# Mutating a nanobody against a bacterial lipocalin family protein

The target is a lipocalin family protein from bacteria.

Target sequence: MKKLLSVLFALFLIACTNPDISGTWTQPVPNMPTMTQGFILNPDGTAKSVNMATLQYETWTLNGNELTMTGRSIGNGQTIEFSETYILEKLSPDTLVLRNGDMELTYTRQ

Starting nanobody, numbered sequentially along the chain: QVQLVESGGALVQPGGSLRLSCAASGFISDYSIASWYRQAPGKEREWVAAILMEFGLTSYEDSVKGRFTISRDDARNTVYLQMNSLKPEDTAVYYCAREGLFALLRQDYWGQGTQVTVSS

Co-folded model of the target and the binder:
Amino acid sequence: MKKLLSVLFALFLIACTNPDISGTWTQPVPNMPTMTQGFILNPDGTAKSVNMATLQYETWTLNGNELTMTGRSIGNGQTIEFSETYILEKLSPDTLVLRNGDMELTYTRQ
Amino acid sequence: QVQLVESGGALVQPGGSLRLSCAASGFISDYSIASWYRQAPGKEREWVAAILMEFGLTSYEDSVKGRFTISRDDARNTVYLQMNSLKPEDTAVYYCAREGLFALLRQDYWGQGTQVTVSS
């Protein structure tokens, strides 16, 4: 009985210490100052695009500091599936920074 | 495997017109911006115009507004820059670019450039 209570208490504590990446994350479109784009990360591992239909996010996973997003991309009259992995450089209540090679991508929580 | 190839650069007189073309090969997502940049001798490369591929929204650098028009032809996978009322200060190598917004930001694609010379 004490062991069962301890396990339940430990699981609760672990959940309380993890960063929460779920939410809506946007950035401005370059040279289009009134337009934003980004994504929604749902807690169940699904994802959606913000404002744009030609990139259709479907899923996300976070493994350590590696964020992987999957979906479909539309271009040239074709549709392709994609899977892209980014390094999670920063996560705060209002800021998300992803890195892909030498490129950093900064998003704001909406 | 994506290639961008510019064409249409030429020598023209002040007040003349040119149309530049940027033909793309390979897959490029419409979740991207197509842009024209230019670089005059001894100057930094500067942005000229952009089109948001999904919606066809356009934006222009102030010095070219009303004279230059960016457009797209999806059937030919080509982006154009129509340049009217050309001035000597428009002389530059013009580059087209395709800049991804997220999933394709791993690689920006650039053409090799086409020379525009505005001179008597």

All structures and outcomes here are computed predictions, and none has been checked by experiment.

## 1. Asp30→Glu + Tyr31→Arg + Leu105→Thr

In the nanobody's CDR1 loop, Asp30 meets target Thr54, Ile74 and Gly75, while Tyr31 meets target Gln37, Met52, Thr54 and Leu55. In CDR3, Leu105 rests on target Met103. What happens when all three change?

Result: The variant scores below the starting design, which stays. Arg31 lacks the tyrosine's backbone hydrogen bond to target Thr54, Glu30 leaves target Gly75, and Thr105 finds no lasting partner. Any of these losses could be responsible.

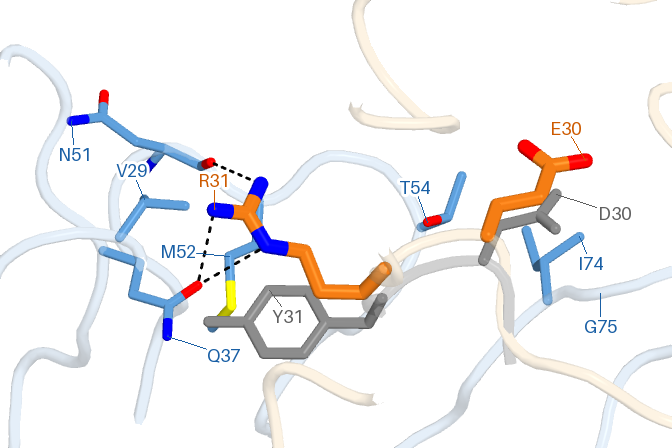
Tyr31→Arg + Asp30→Glu, with old side chains gray, new ones orange and target residues, including Gln37, Thr54 and Ile74, blue. Here and below, any dashes link polar atoms that lie close in one sampled model; the description keeps to bonds found in a majority of the models.

## 2. Ile51→Tyr + Leu52→Thr + Glu54→Lys

In CDR2, Ile51 grazes target Met32, Leu52 lies among target Met32, Met35 and Met52, and Glu54 hydrogen-bonds to target Ala53 and Thr54. How do a ring, a polar group and a reversed charge fare here?

Result: They score far below the starting design and are dropped. No reliable binding arrangement emerges, so lost hydrophobic packing and lost hydrogen bond acceptors are only possible explanations.

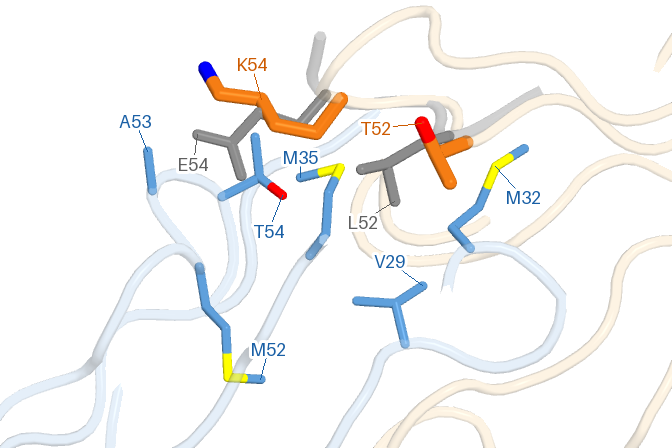
Glu54→Lys + Leu52→Thr with target Met32, Met35, Met52, Ala53 and Thr54.

## 3. Phe102→Gly

Phe102 in CDR3 lies against target Leu55 and Tyr57. What if its side chain is removed?

Result: This variant scores above the starting design and becomes the best design so far. Gly102 has no consistent target partner, so contacts do not explain the gain. Perhaps the loop settles more easily without the ring.

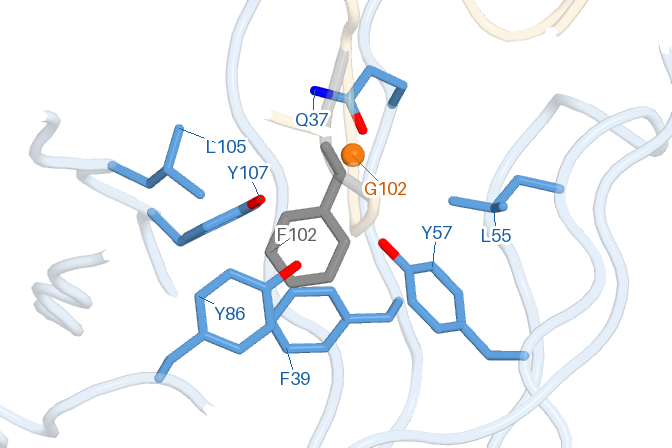
Phe102→Gly with target Leu55, Tyr57 and Tyr86.

## 4. Ser59→Arg

Ser59 in CDR2 hydrogen-bonds to the backbone of target Asn31 and touches target Met32. What does a long, positive side chain do here?

Result: Arginine scores below the best design so far, and serine stays. Arg59 keeps both contacts and adds target Pro33. Elsewhere, nanobody Leu101 gains target Pro30, while nanobody Phe55 loses target Met52. Bulk or charge may suit this largely nonpolar target loop poorly.

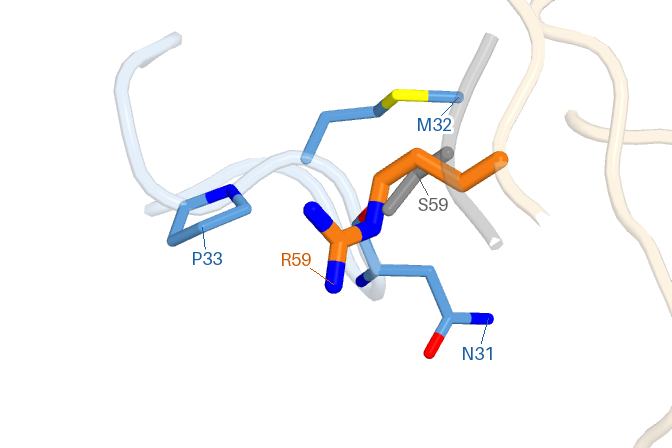
Ser59→Arg beside target Asn31, Met32 and Pro33.

## 5. Tyr31→Ser

Nanobody Tyr31 hydrogen-bonds to target Gln37 and, through its backbone, to target Thr54, while covering target Met52 and Leu55. How does a much smaller residue with a hydroxyl compare?

Result: Serine scores above the best design so far and is carried forward. It gives up target Gln37, keeps the backbone bond, and adds hydrogen bonds to target Thr54 and the backbone of target Leu55. A small residue probably lets CDR1 fit more closely.

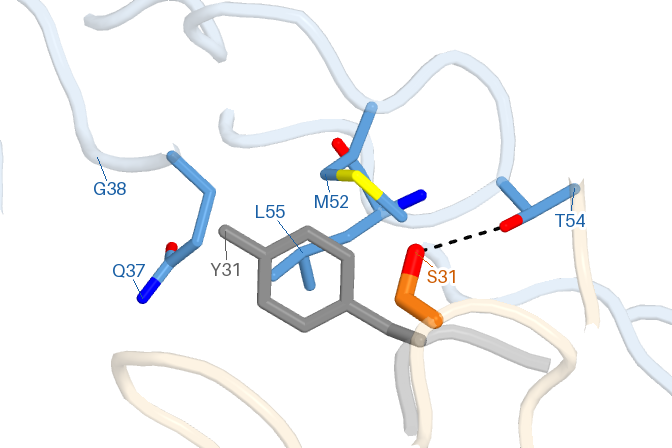
Tyr31→Ser with target Gln37, Met52, Thr54 and Leu55.

## 6. Arg106→Tyr

Arg106 in CDR3 now lies against target Asn100 and Met103. What comes of exchanging its charge for an aromatic ring?

Result: The variant scores about level with the best design so far and is not kept. Tyr106 only brushes target Met103, suggesting that the arginine's contacts contribute little.

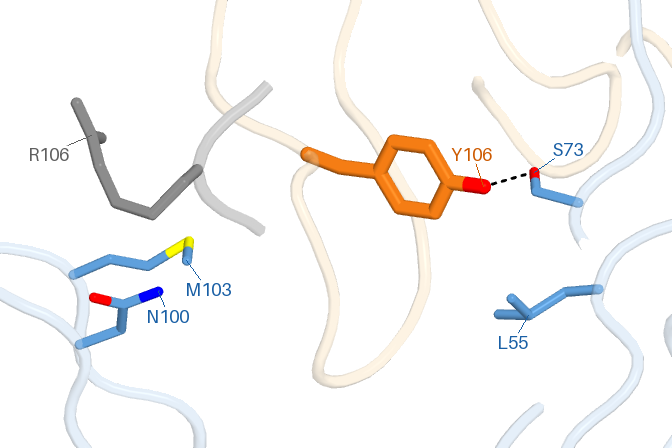
Arg106→Tyr near target Asn100 and Met103.

## 7. Arg106→Lys

What if the same nanobody arginine, touching target Asn100 and Met103, gives way to another positive residue?

Result: Lysine scores much the same, so arginine remains. Lys106 touches only target Asn100. Taken together, the two substitutions suggest a tolerant position.

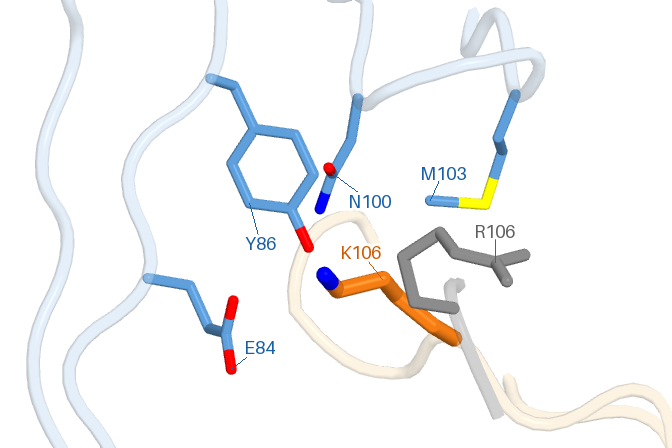
Arg106→Lys with target Glu84, Asn100 and Met103.

## 8. Ile28→His + Leu101→His + Leu105→Met

Ile28 in CDR1 skims target Gly75 and Asn76. In CDR3, Leu101 contacts target Val29, Gln37 and Met52, and Leu105 now meets the target's own Leu105. How do two histidines and a methionine compare?

Result: The combination scores far below the best design so far and is discarded. His28 reaches target Ile80, and Met105 makes only faint contacts. His101 hydrogen-bonds to target Gln37 but leaves target Val29 and Met52, while nanobody Phe27 loses target Ser73 and Ile74. Disturbed packing in both loops is a plausible cause, though no single mutation can be blamed.

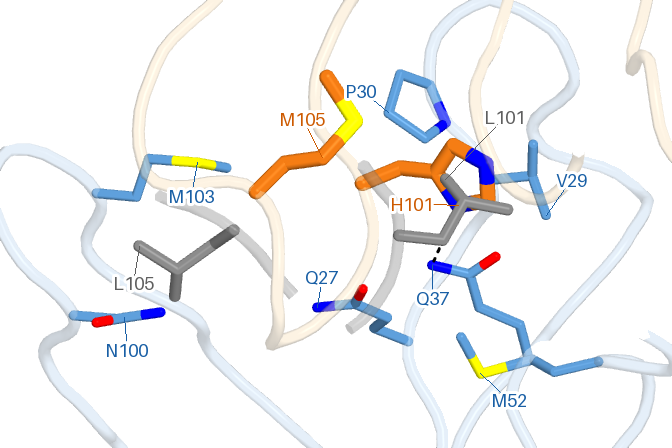
Leu101→His + Leu105→Met with target Val29, Gln37, Met52 and Met103.

## 9. Ala50→Met

Ala50 in CDR2 just reaches target Asn31 and Met32. What does a longer hydrophobic side chain bring?

Result: It scores on a par with the best design so far, and alanine stays. Met50 settles against target Met32, but nanobody Ile33 and Ser59 lose that residue, so the changes may cancel.

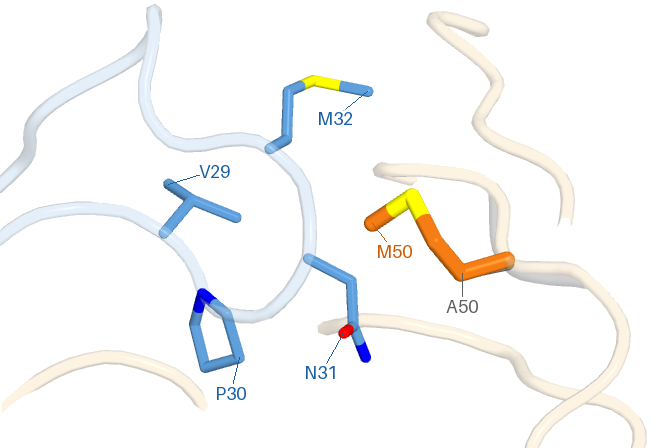
Ala50→Met beside target Asn31 and Met32.

## 10. Ser31→Ile

Nanobody Ser31 touches target Met52 and hydrogen-bonds to target Thr54 and Leu55. What happens with a branched, hydrophobic residue?

Result: Isoleucine scores far below the best design so far, so serine is retained. Ile31 touches target Gln37, Met52 and Leu55 but makes none of the hydrogen bonds, and nanobody Ala103 loses its backbone bond to target Tyr57. Branching near the backbone may hold CDR1 away from target Thr54, which even tyrosine could reach.

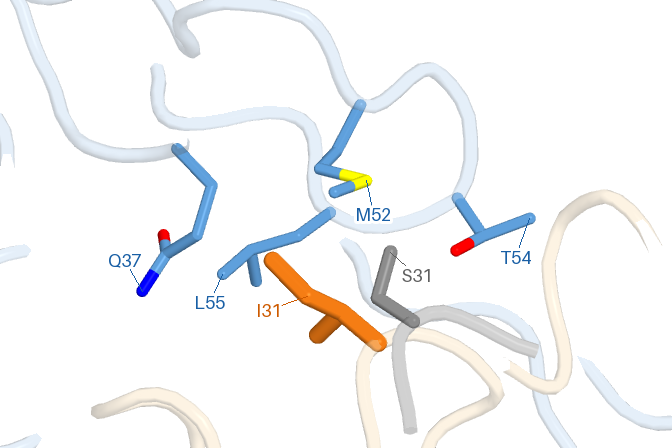
Ser31→Ile with target Gln37, Met52, Thr54 and Leu55.

## 11. Phe55→Gly

Phe55 in CDR2 leans on target Met35 and Met52. What follows from removing this ring?

Result: Glycine scores about even with the best design so far and is not adopted. It makes no lasting contact, so the ring's packing appears dispensable.

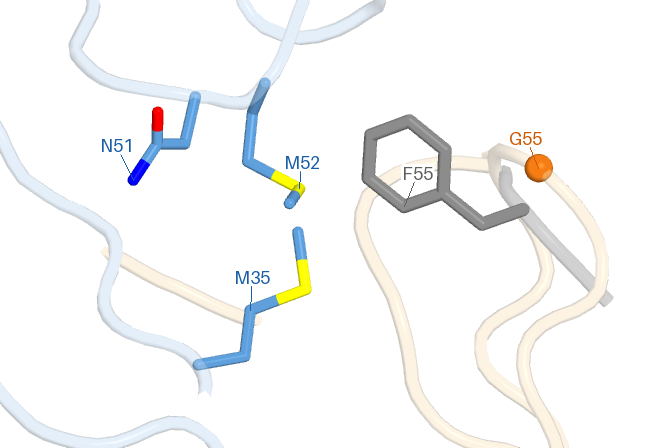
Phe55→Gly near target Met35, Asn51 and Met52.

## 12. Ala103→Tyr

Ala103 in CDR3 touches target Tyr57 and Tyr86 and hydrogen-bonds to both through its backbone. How does a large aromatic residue fare?

Result: The variant scores about the same as the best design so far, which stands. Tyr103 keeps the bond to target Tyr57 and reaches target Leu55, Ser73, Phe82 and Glu84. It loses target Tyr86, however, and nanobody Leu104 loses target Phe82, probably an even trade.

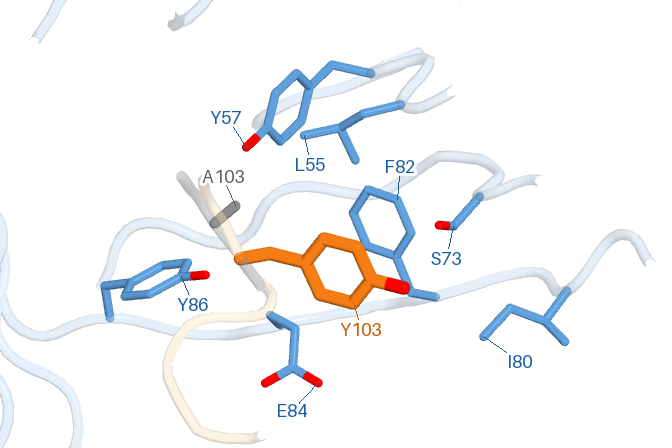
Ala103→Tyr with target Leu55, Tyr57, Phe82, Glu84 and Tyr86.

## 13. Phe27→Trp + Ser31→Ala + Ile33→Val

Within CDR1, Phe27 covers target Ser73, Ile74, Gly75, Gln78 and Ile80. Ser31 bonds to target Thr54 and Leu55, and Ile33 touches target Val29 and Met32. What if the first grows and the other two shrink?

Result: The variant scores above the best design so far, and all three mutations are carried forward. Trp27 adds hydrogen bonds to the backbone of target Gly75 and Gln78, Ala31 retains the backbone bond to target Thr54, and Val33 makes only light contact. Nanobody Ser35 and Tyr37 gain hydrogen bonds to target Asn31.

Tryptophan offers a ring NH that phenylalanine lacks, and the smaller residues may let the target approach, but the credit cannot be divided.

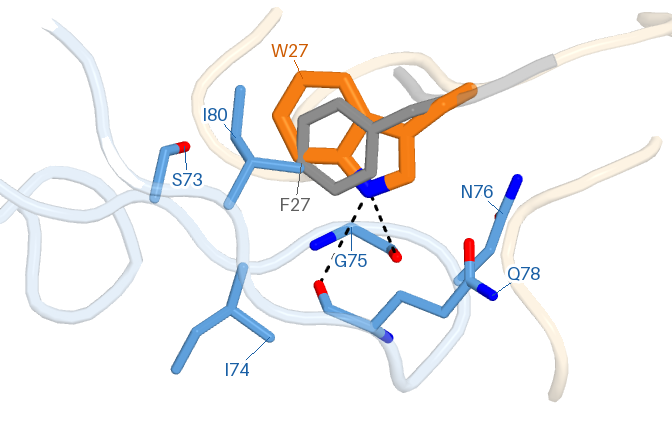
Phe27→Trp with target Ser73, Ile74, Gly75, Gln78 and Ile80.

## 14. Ser29→Pro

Ser29 in CDR1 hydrogen-bonds to target Ser73. What does a rigid proline do in its place?

Result: Proline scores roughly level with the best design so far, and serine stays. Pro29 merely grazes target Ser73, Ile74 and Gly75. Either the lost bond matters little or a stiffer loop compensates.

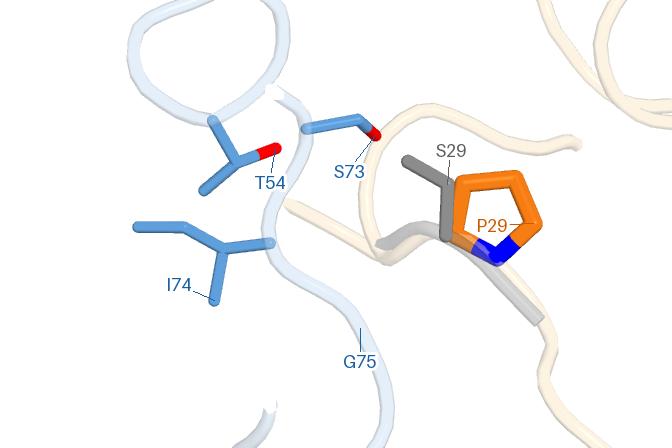
Ser29→Pro beside target Ser73, Ile74 and Gly75.

## 15. Leu104→Tyr

Leu104 in CDR3 contacts target Leu55. How does a broader side chain compare?

Result: The two score about equally, so leucine remains. Tyr104 keeps that contact and adds target Ser73, Ile80, Phe82 and Glu84. The contacts do not explain why this wider coverage brings no gain.

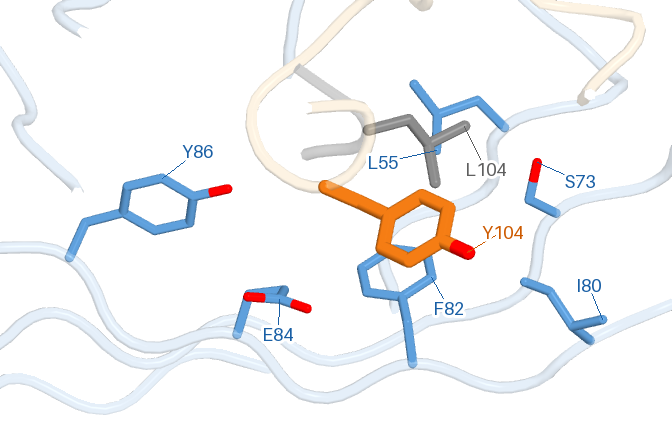
Leu104→Tyr with target Leu55, Ser73, Ile80, Phe82 and Glu84.

## 16. Ser59→Gly

Nanobody Ser59 still bonds to the backbone of target Asn31 and touches target Met32. What happens with no side chain there?

Result: The variant scores close to the best design so far and is not kept. Gly59 loses the bond and only skims target Met32. This position seems to accept a smaller residue more readily than a large, charged one.

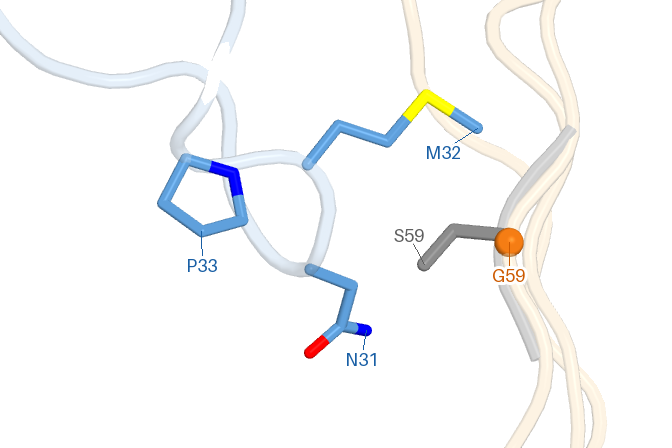
Ser59→Gly near target Asn31, Met32 and Pro33.

## 17. Phe55→Tyr

Nanobody Phe55 now rests on target Met52 alone. What does adding a hydroxyl do?

Result: Tyrosine scores about even with the best design so far, and phenylalanine stays. Tyr55 adds contacts with target Met35 and Asn51, including a hydrogen bond to the latter's backbone. Since glycine is also neutral, this side chain probably contributes little.

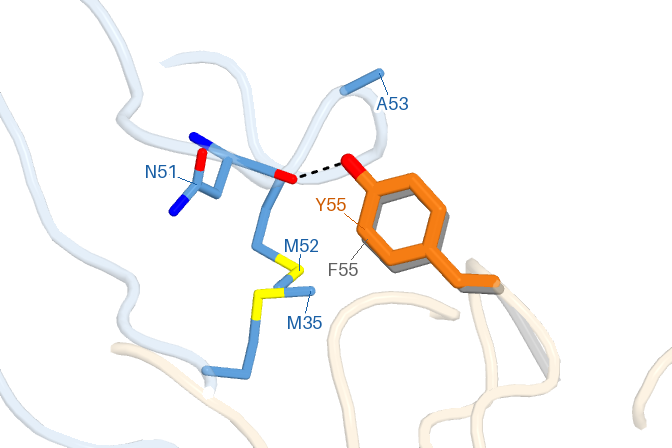
Phe55→Tyr with target Met35, Asn51 and Met52.

## 18. Ile28→Arg + Glu54→Ser + Leu101→Tyr

On the nanobody, Ile28 brushes target Gly75 and Asn76, Glu54 bonds to target Ala53 and Thr54, and Leu101 sits among target Val29, Pro30, Gln37 and Met52. What comes of one mutation in each CDR?

Result: This variant scores far below the best design so far and is set aside. Its placement is too uncertain for contacts to be read. Serine may be too short to replace the glutamate's bonds, or tyrosine too large for the leucine's site, and the arginine could also contribute.

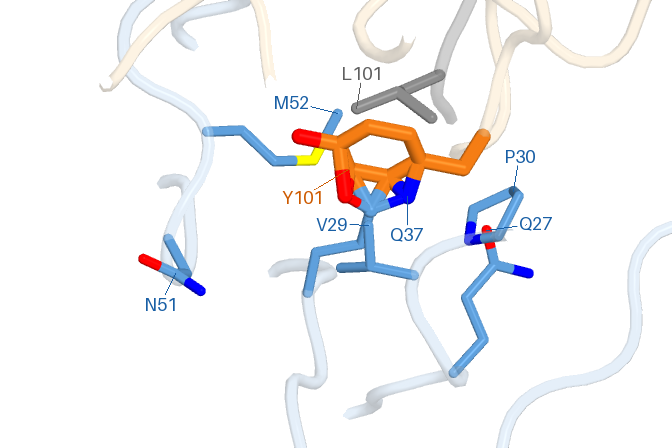
Leu101→Tyr with target Val29, Pro30, Gln37 and Met52.

## 19. Thr58→Phe

Thr58 in CDR2 makes glancing contact with target Met32. What does an aromatic ring do here?

Result: It scores much like the best design so far and is not adopted. Phe58 still only grazes that methionine, although nanobody Phe55 gains target Asn51. Position 58 is probably too peripheral to matter much.

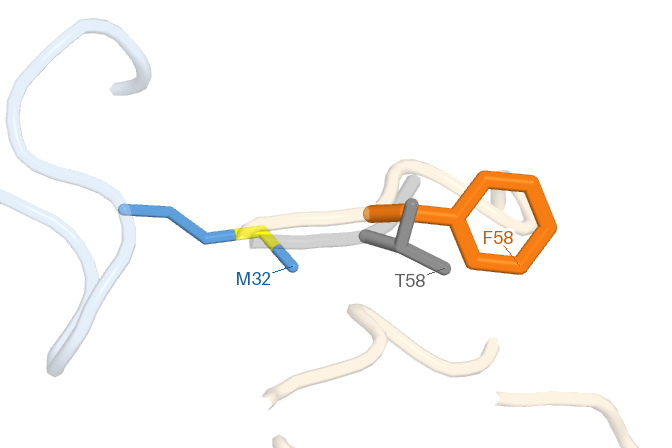
Thr58→Phe beside target Met32.

## What the predictions favor

The overall best design is variant 13, which carries Phe27→Trp + Tyr31→Ala + Ile33→Val + Phe102→Gly relative to the start. It scores far above the starting design, and its interface is predicted with confidence.

Final sequence: QVQLVESGGALVQPGGSLRLSCAASGWISDASVASWYRQAPGKEREWVAAILMEFGLTSYEDSVKGRFTISRDDARNTVYLQMNSLKPEDTAVYYCAREGLGALLRQDYWGQGTQVTVSS

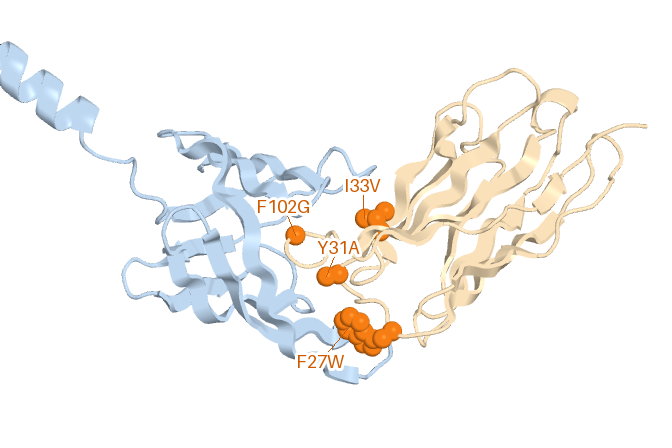
The final complex, with the target pale blue, the nanobody pale orange and side chains that differ from the start as orange spheres.

The predictions favor a CDR1 that fits closely against the target's backbone. The clearest preference is at nanobody position 31, for a small residue, serine or alanine, that preserves the backbone hydrogen bond to target Thr54. Nearby, nanobody Asp30 pairs backbone to backbone with target Ile74, and an aromatic residue at position 27 covers target Gly75 and Ile80. Tryptophan there is favored as part of a combination with Ala31 and Val33. In CDR3, glycine is favored over phenylalanine at position 102.

The best design also keeps leucines at nanobody positions 52 and 101 against the target's methionine-rich surface, and Glu54 as a hydrogen bond partner for target Ala53 and Thr54. Every variant altering these three scores far lower, though always with several mutations at once. Nanobody Ser35 and Tyr37 supply polar partners for target Asn31.

The predictions argue against isoleucine at nanobody position 31 and arginine at 59, and less certainly against arginine at 31. The substitutions tried at 29, 50, 55, 58, 103, 104 and 106 make little difference, even when they add contacts. For predicted binding to this target, a close fit appears to matter more than added bulk.